# Substitutions at an antibody interface with a mannose-6-phosphate isomerase domain protein

Target sequence: MLSLSFISLAYHGELILETRVKRPWGYYRVIHTIGKTIKVKELVIEPGKSLSNQRHFKRSEMWYVVKGKCMVNDDILSPLTESYNIPAKTWHRGYNPFNESCHIIEVQHGIECIEEDIEVNNN

Starting antibody Fv: VH: QVQLQQSGAELVKPGASVKLSCKASGYKFKYREMHWVKQRPGQGLEWIGEIYPLEDFTNYNQIFEGKATLTVDKSSTTAYLQLSSLTSEDSAVYYCARGEEDGSLFDYWGQGTSVTVSS VL: DIVMTQSPSSLTVTAGEKVTMTCKSSQSLSVAGSTNSLLTWYQQIPGQPPKLLIYWASTRHSGVPDRFTGSGSGTDFTLTISSVQAEDLAVYYCQNQNNFAITFGVGTKLELK

The target is a mannose-6-phosphate isomerase type II C-terminal domain-containing protein from a Gammaproteobacteria bacterium. The site includes a basic loop carrying R20, K22, R23 and P24, a strand surface formed by Y28, V30 and K39, and an acidic loop around E115, E116 and I118.

Binder residues take H: or L: for the heavy or light chain, while target residues have no prefix. Numbering runs sequentially along each chain, without an antibody scheme. Every structure and outcome here is computed, and none comes from a measurement. Each mutant is made from, and compared with, the best design so far, called the working design.

## CDR-H1 and the CDR3 loops

The first substitution, H:Y31->E, replaces a CDR-H1 tyrosine that rests against E116 and I118. Predicted affinity decreases sharply. No reliable binding pose emerges, but glutamate probably costs the ring's packing while putting a negative charge beside E116. The starting Fv remains the working design.

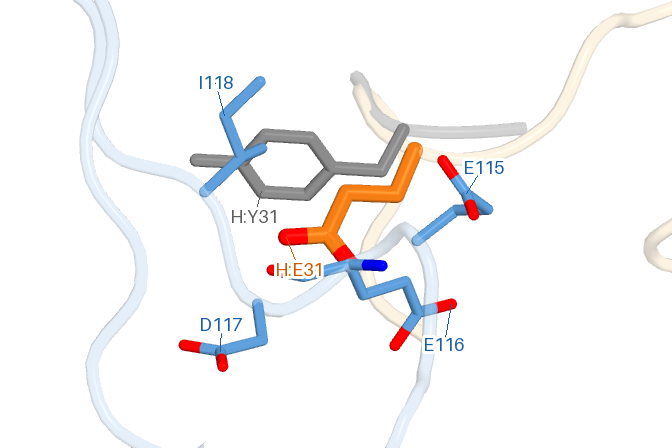
H:Y31->E laid onto the earlier pose near E115, E116, D117 and I118, with the old side chain gray, the new one orange and target residues blue. Only one of the repeated predictions is pictured each time, with dashes for its possible hydrogen bonds; the discussion ignores those that don't recur across predictions.

H:G103->T adds a side chain in CDR-H3, where glycine only grazes T19 and V21. It is computed to be favorable and joins the working design. Threonine still only brushes T19, but H:E101 no longer holds its charge close to that of E115. Direct contacts explain little, so the benefit may come from a changed or stiffer loop.

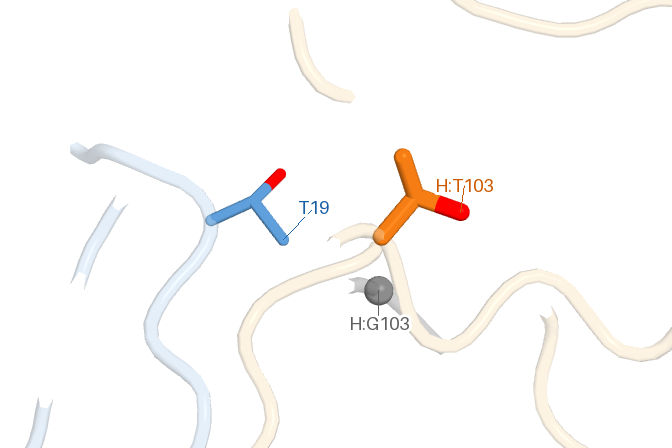
H:G103->T beside target T19.

In H:K30->L/L:Q97->G, the lysine has no consistent target partner and the glutamine just reaches T19. The pair is computed to be strongly unfavorable and is dropped. Leucine finds no steady partner either, and glycine skims E18. CDR-H1 gains contacts with E116 and V120, while H:N59 loses its hydrogen bond and packing with K22. That loss may contribute, but the two substitutions cannot be judged separately.

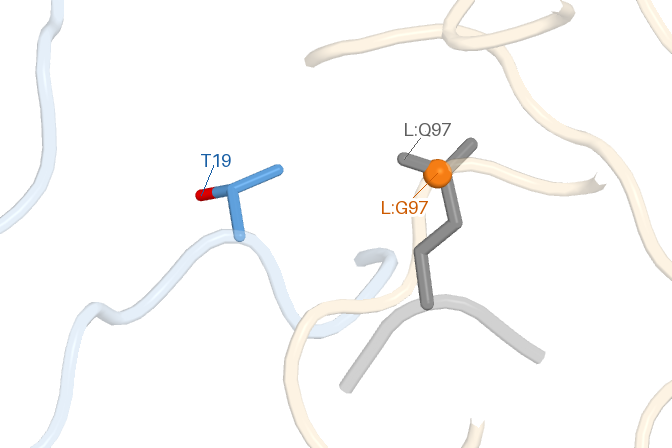
L:Q97->G beside target T19.

## The heavy chain around K22 and R23

H:E33->D shortens the acid that forms a salt bridge with R23. Predicted affinity decreases, so glutamate stays. The bridge survives, but Y28 trades its hydrogen bond with H:D102 for one with the H:E101 backbone. Reaching R23 with a shorter side chain may disturb the fit of CDR-H3.

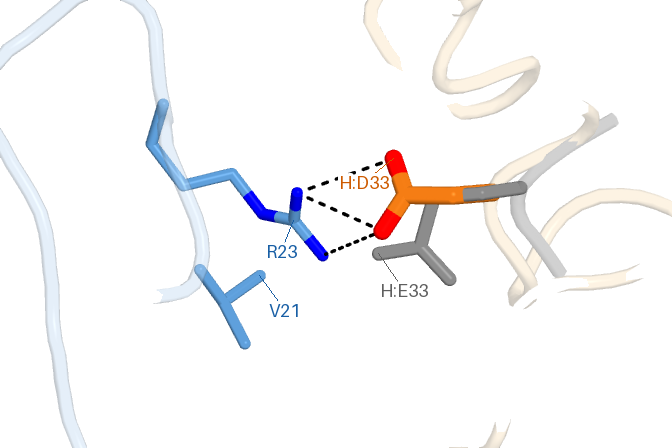
H:E33->D with target V21 and R23.

H:Y31->F/H:F57->E/H:N59->D alters the tyrosine on E116 and I118, the phenylalanine lying across K22, R23 and P24, and the asparagine hydrogen-bonded to K22. Predicted affinity decreases greatly, and none is kept. The mutant cannot be placed with confidence. Acids look complementary to this basic loop, but they may be poor replacements for a ring covering proline and the aliphatic stems of lysine and arginine.

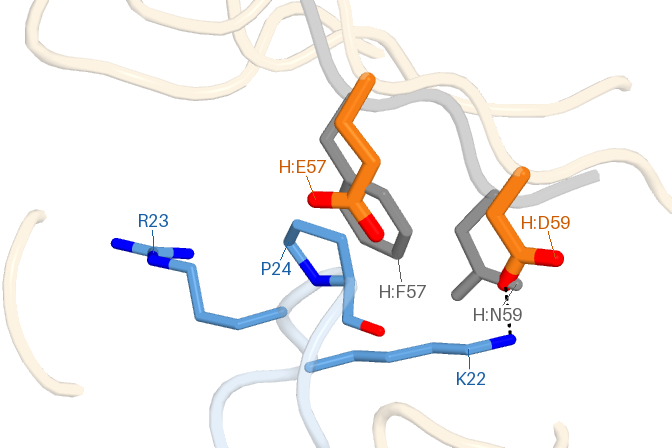
H:F57->E/H:N59->D with target K22, R23 and P24.

## Along the loop from E18 to P24

In H:T103->W/L:Q97->G/L:F100->Y, the threonine and glutamine both lightly touch T19, while the phenylalanine sits against R20, K22 and Y27. This combination is computed to be favorable, and all three substitutions enter the working design.

The pose shifts. Tryptophan packs against T19 and V30, and glycine grazes E18. The new tyrosine lies against E18 and K22 and hydrogen-bonds to the backbone of R20 and K22. Elsewhere, H:Y31 trades E116 for V120, H:N59 stops packing against K22, and H:K28 and H:E101 gain backbone hydrogen bonds to E116 and Y28, respectively. Added nonpolar burial and hydrogen bonding plausibly explain the gain, though no substitution is isolated. L:Q97->G has now appeared with both outcomes, so its own effect is unclear.

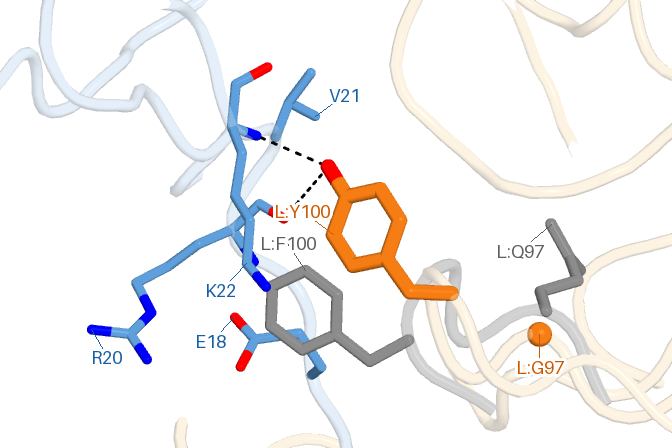
L:F100->Y/L:Q97->G near E18, R20, V21 and K22, with the old binder laid onto the new pose.

H:Y27->R/L:N99->L changes a tyrosine at the fringe of E116 and an asparagine that now packs against E18 and hydrogen-bonds to the backbone of E18 and R20. The mutant is computed to be highly unfavorable and is set aside. It has no dependable pose. Leucine's lack of a hydrogen-bonding side chain could be responsible, as could arginine disturbing CDR-H1.

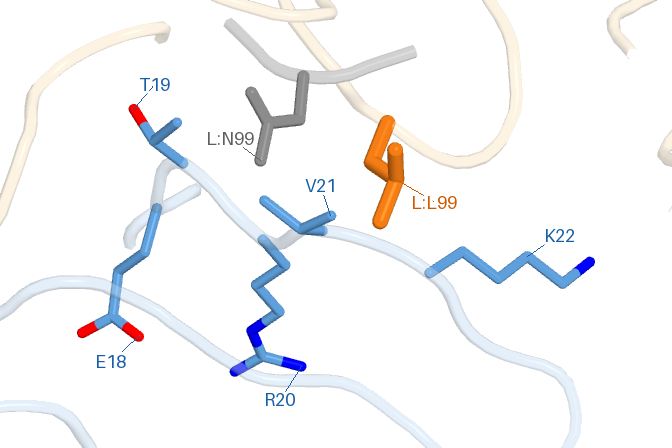
L:N99->L beside the target stretch from E18 to K22.

H:F57->Y adds a hydroxyl to the ring covering K22, R23 and P24. Predicted affinity is essentially unchanged, and phenylalanine stays. Tyrosine covers the same three residues, suggesting that the ring does the work and the hydroxyl adds little.

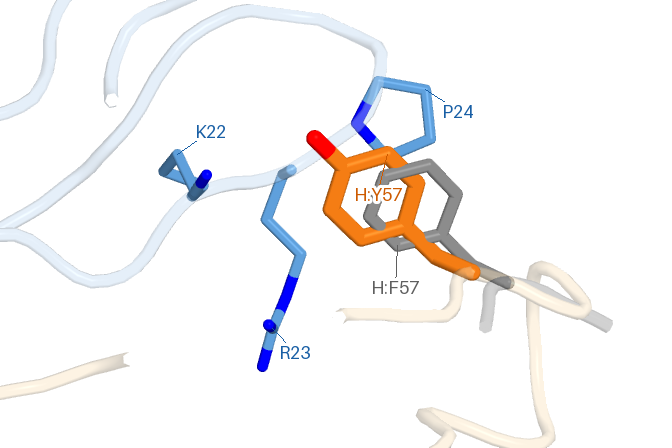
H:F57->Y against target K22, R23 and P24.

L:N99->D puts an acid of similar shape in place of the asparagine bonded to the E18 and R20 backbone. Predicted affinity decreases steeply, so asparagine is retained. Aspartate keeps the R20 hydrogen bond and packs there, but loses E18. L:Y100 also loses its E18 packing and R20 hydrogen bond, and L:Q27 leaves target L15. Repulsion from E18 is a likely cause of this wider loosening.

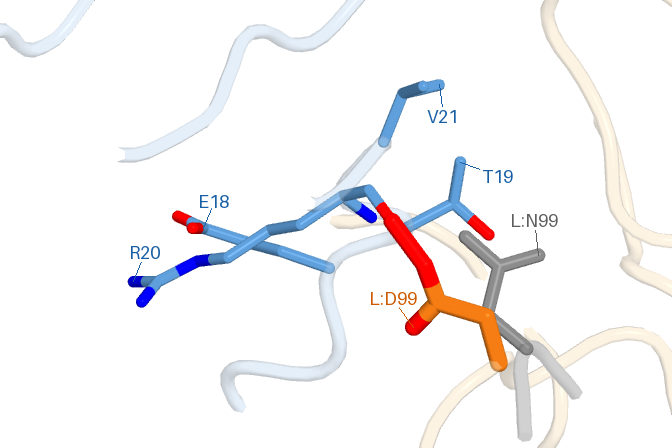
L:N99->D with target E18, T19, R20 and V21.

## CDR-H2 and its neighbors

H:Y27->F/H:F57->S/L:L38->I involves the tyrosine grazing E116, the ring over K22 to P24, and a leucine against target L17. It is computed to be unfavorable, and the working design stands. H:F27 and L:I38 keep their predecessors' contacts, whereas serine makes no lasting contact. Also lost are the H:E101 salt bridge to K39, the H:D102 hydrogen bond to Y28 and the L:Y100 packing against E18. Removal of the H:F57 ring is the leading suspect, although it is not tested alone.

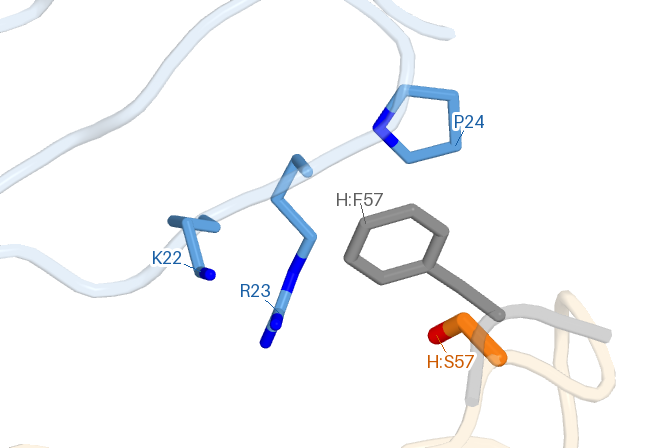
H:F57->S with target K22, R23 and P24.

H:Y52->L/H:W103->G replaces two aromatics, one against R23 and the other against T19 and V30. There is a large decrease in predicted affinity, and both rings stay. The mutant yields no convincing pose. Lost packing at either site could explain this, and glycine may also make CDR-H3 more flexible.

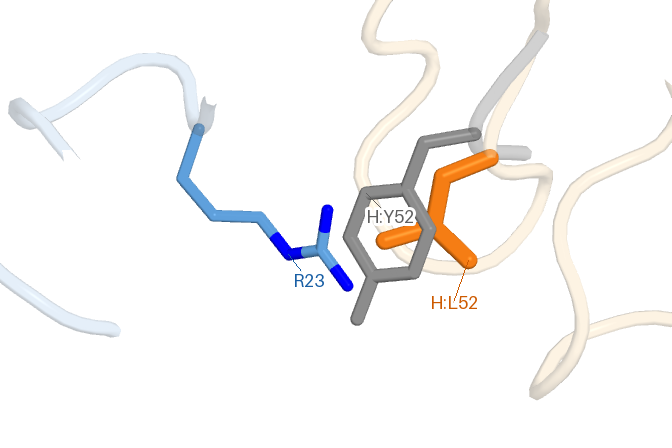
H:Y52->L beside target R23.

H:E55->A trims a glutamate that leans on P24. This is computed to be very unfavorable and is not carried forward. The pose becomes uncertain, which one packing contact hardly explains. The glutamate may also provide longer-range attraction to the basic loop.

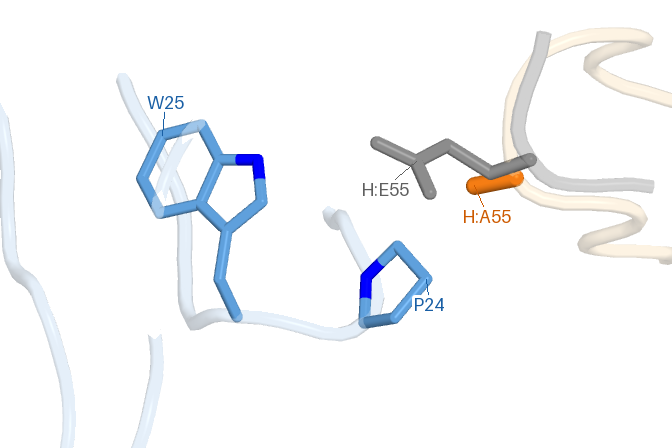
H:E55->A laid onto the earlier pose near target P24 and W25.

## The flanks of the site

L:N99->P/L:Y100->F changes the CDR-L3 pair that hydrogen-bonds to the backbone of E18, R20 and K22. Predicted affinity decreases, leaving the working design as it is. Proline packs against E18 and T19, and phenylalanine against E18, R20 and K22, but neither makes those hydrogen bonds. L:N98 loses its bond to E18 too. New bonds from L:S28 and L:S30 to the backbone of target L15 and L17 apparently do not compensate.

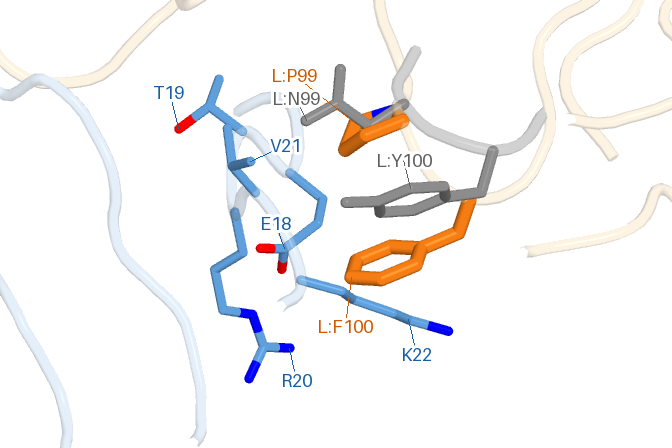
L:N99->P/L:Y100->F along the target stretch from E18 to K22.

In H:Y31->F/H:L54->H, the tyrosine rests on I118 and V120, while the leucine has no regular target contact. Predicted affinity increases, and both substitutions are kept. Phenylalanine preserves the packing, and histidine hydrogen-bonds to S52 and lies against V120, although L:Y100 loses its E18 packing. Histidine's new contacts are a plausible source of the gain, but a less polar ring at H:31 may also help.

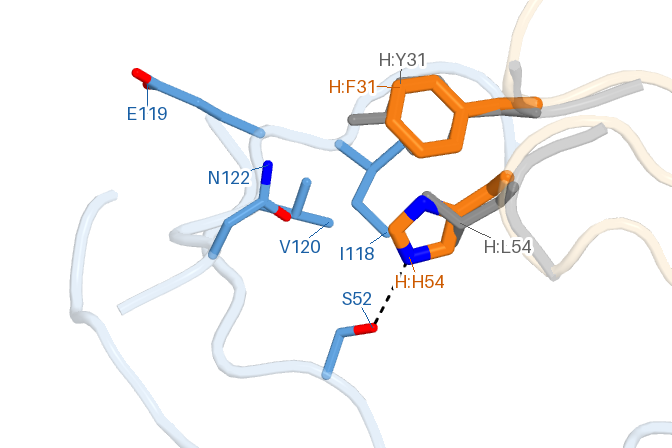
H:Y31->F/H:L54->H near target S52, I118 and V120.

## What the target wants from a binder

The best design carries H:Y31->F/H:L54->H/H:G103->W/L:Q97->G/L:F100->Y. Its predicted affinity is far higher than that of the starting Fv, and its interface is modelled with confidence.

Final sequence: VH: QVQLQQSGAELVKPGASVKLSCKASGYKFKFREMHWVKQRPGQGLEWIGEIYPHEDFTNYNQIFEGKATLTVDKSSTTAYLQLSSLTSEDSAVYYCARGEEDWSLFDYWGQGTSVTVSS VL: DIVMTQSPSSLTVTAGEKVTMTCKSSQSLSVAGSTNSLLTWYQQIPGQPPKLLIYWASTRHSGVPDRFTGSGSGTDFTLTISSVQAEDLAVYYCQNGNNYAITFGVGTKLELK

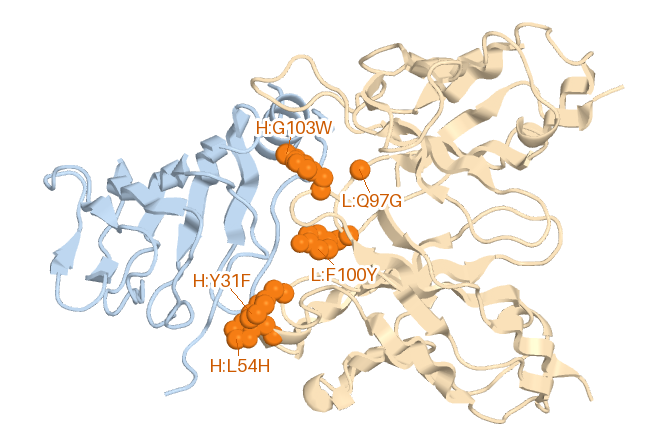
The final complex, with the target pale blue, the binder pale orange and side chains that differ from the start as orange spheres.

Around K22, R23 and P24, the predictions favor aromatic packing supported by well-placed acids: phenylalanine or tyrosine at H:57, glutamate at H:33 and H:55, and probably tyrosine at H:52. Along the backbone from E18 to K22, they favor neutral hydrogen-bonding residues, namely asparagine at L:99 and probably tyrosine at L:100.

On the strand surface, the preferred model places tryptophan at H:103 between V30 and the loop residue T19. H:E101 and H:D102 form salt bridges with K39, though neither is varied. Near I118, V120 and S52, the predictions favor a ring at H:31 together with histidine at H:54.

They argue against acids at H:31 or L:99, which lie near target glutamates, and against shortening H:E33 or H:E55. Removing the rings at H:52, H:57 or H:103 also looks costly, although that evidence comes only from combined substitutions.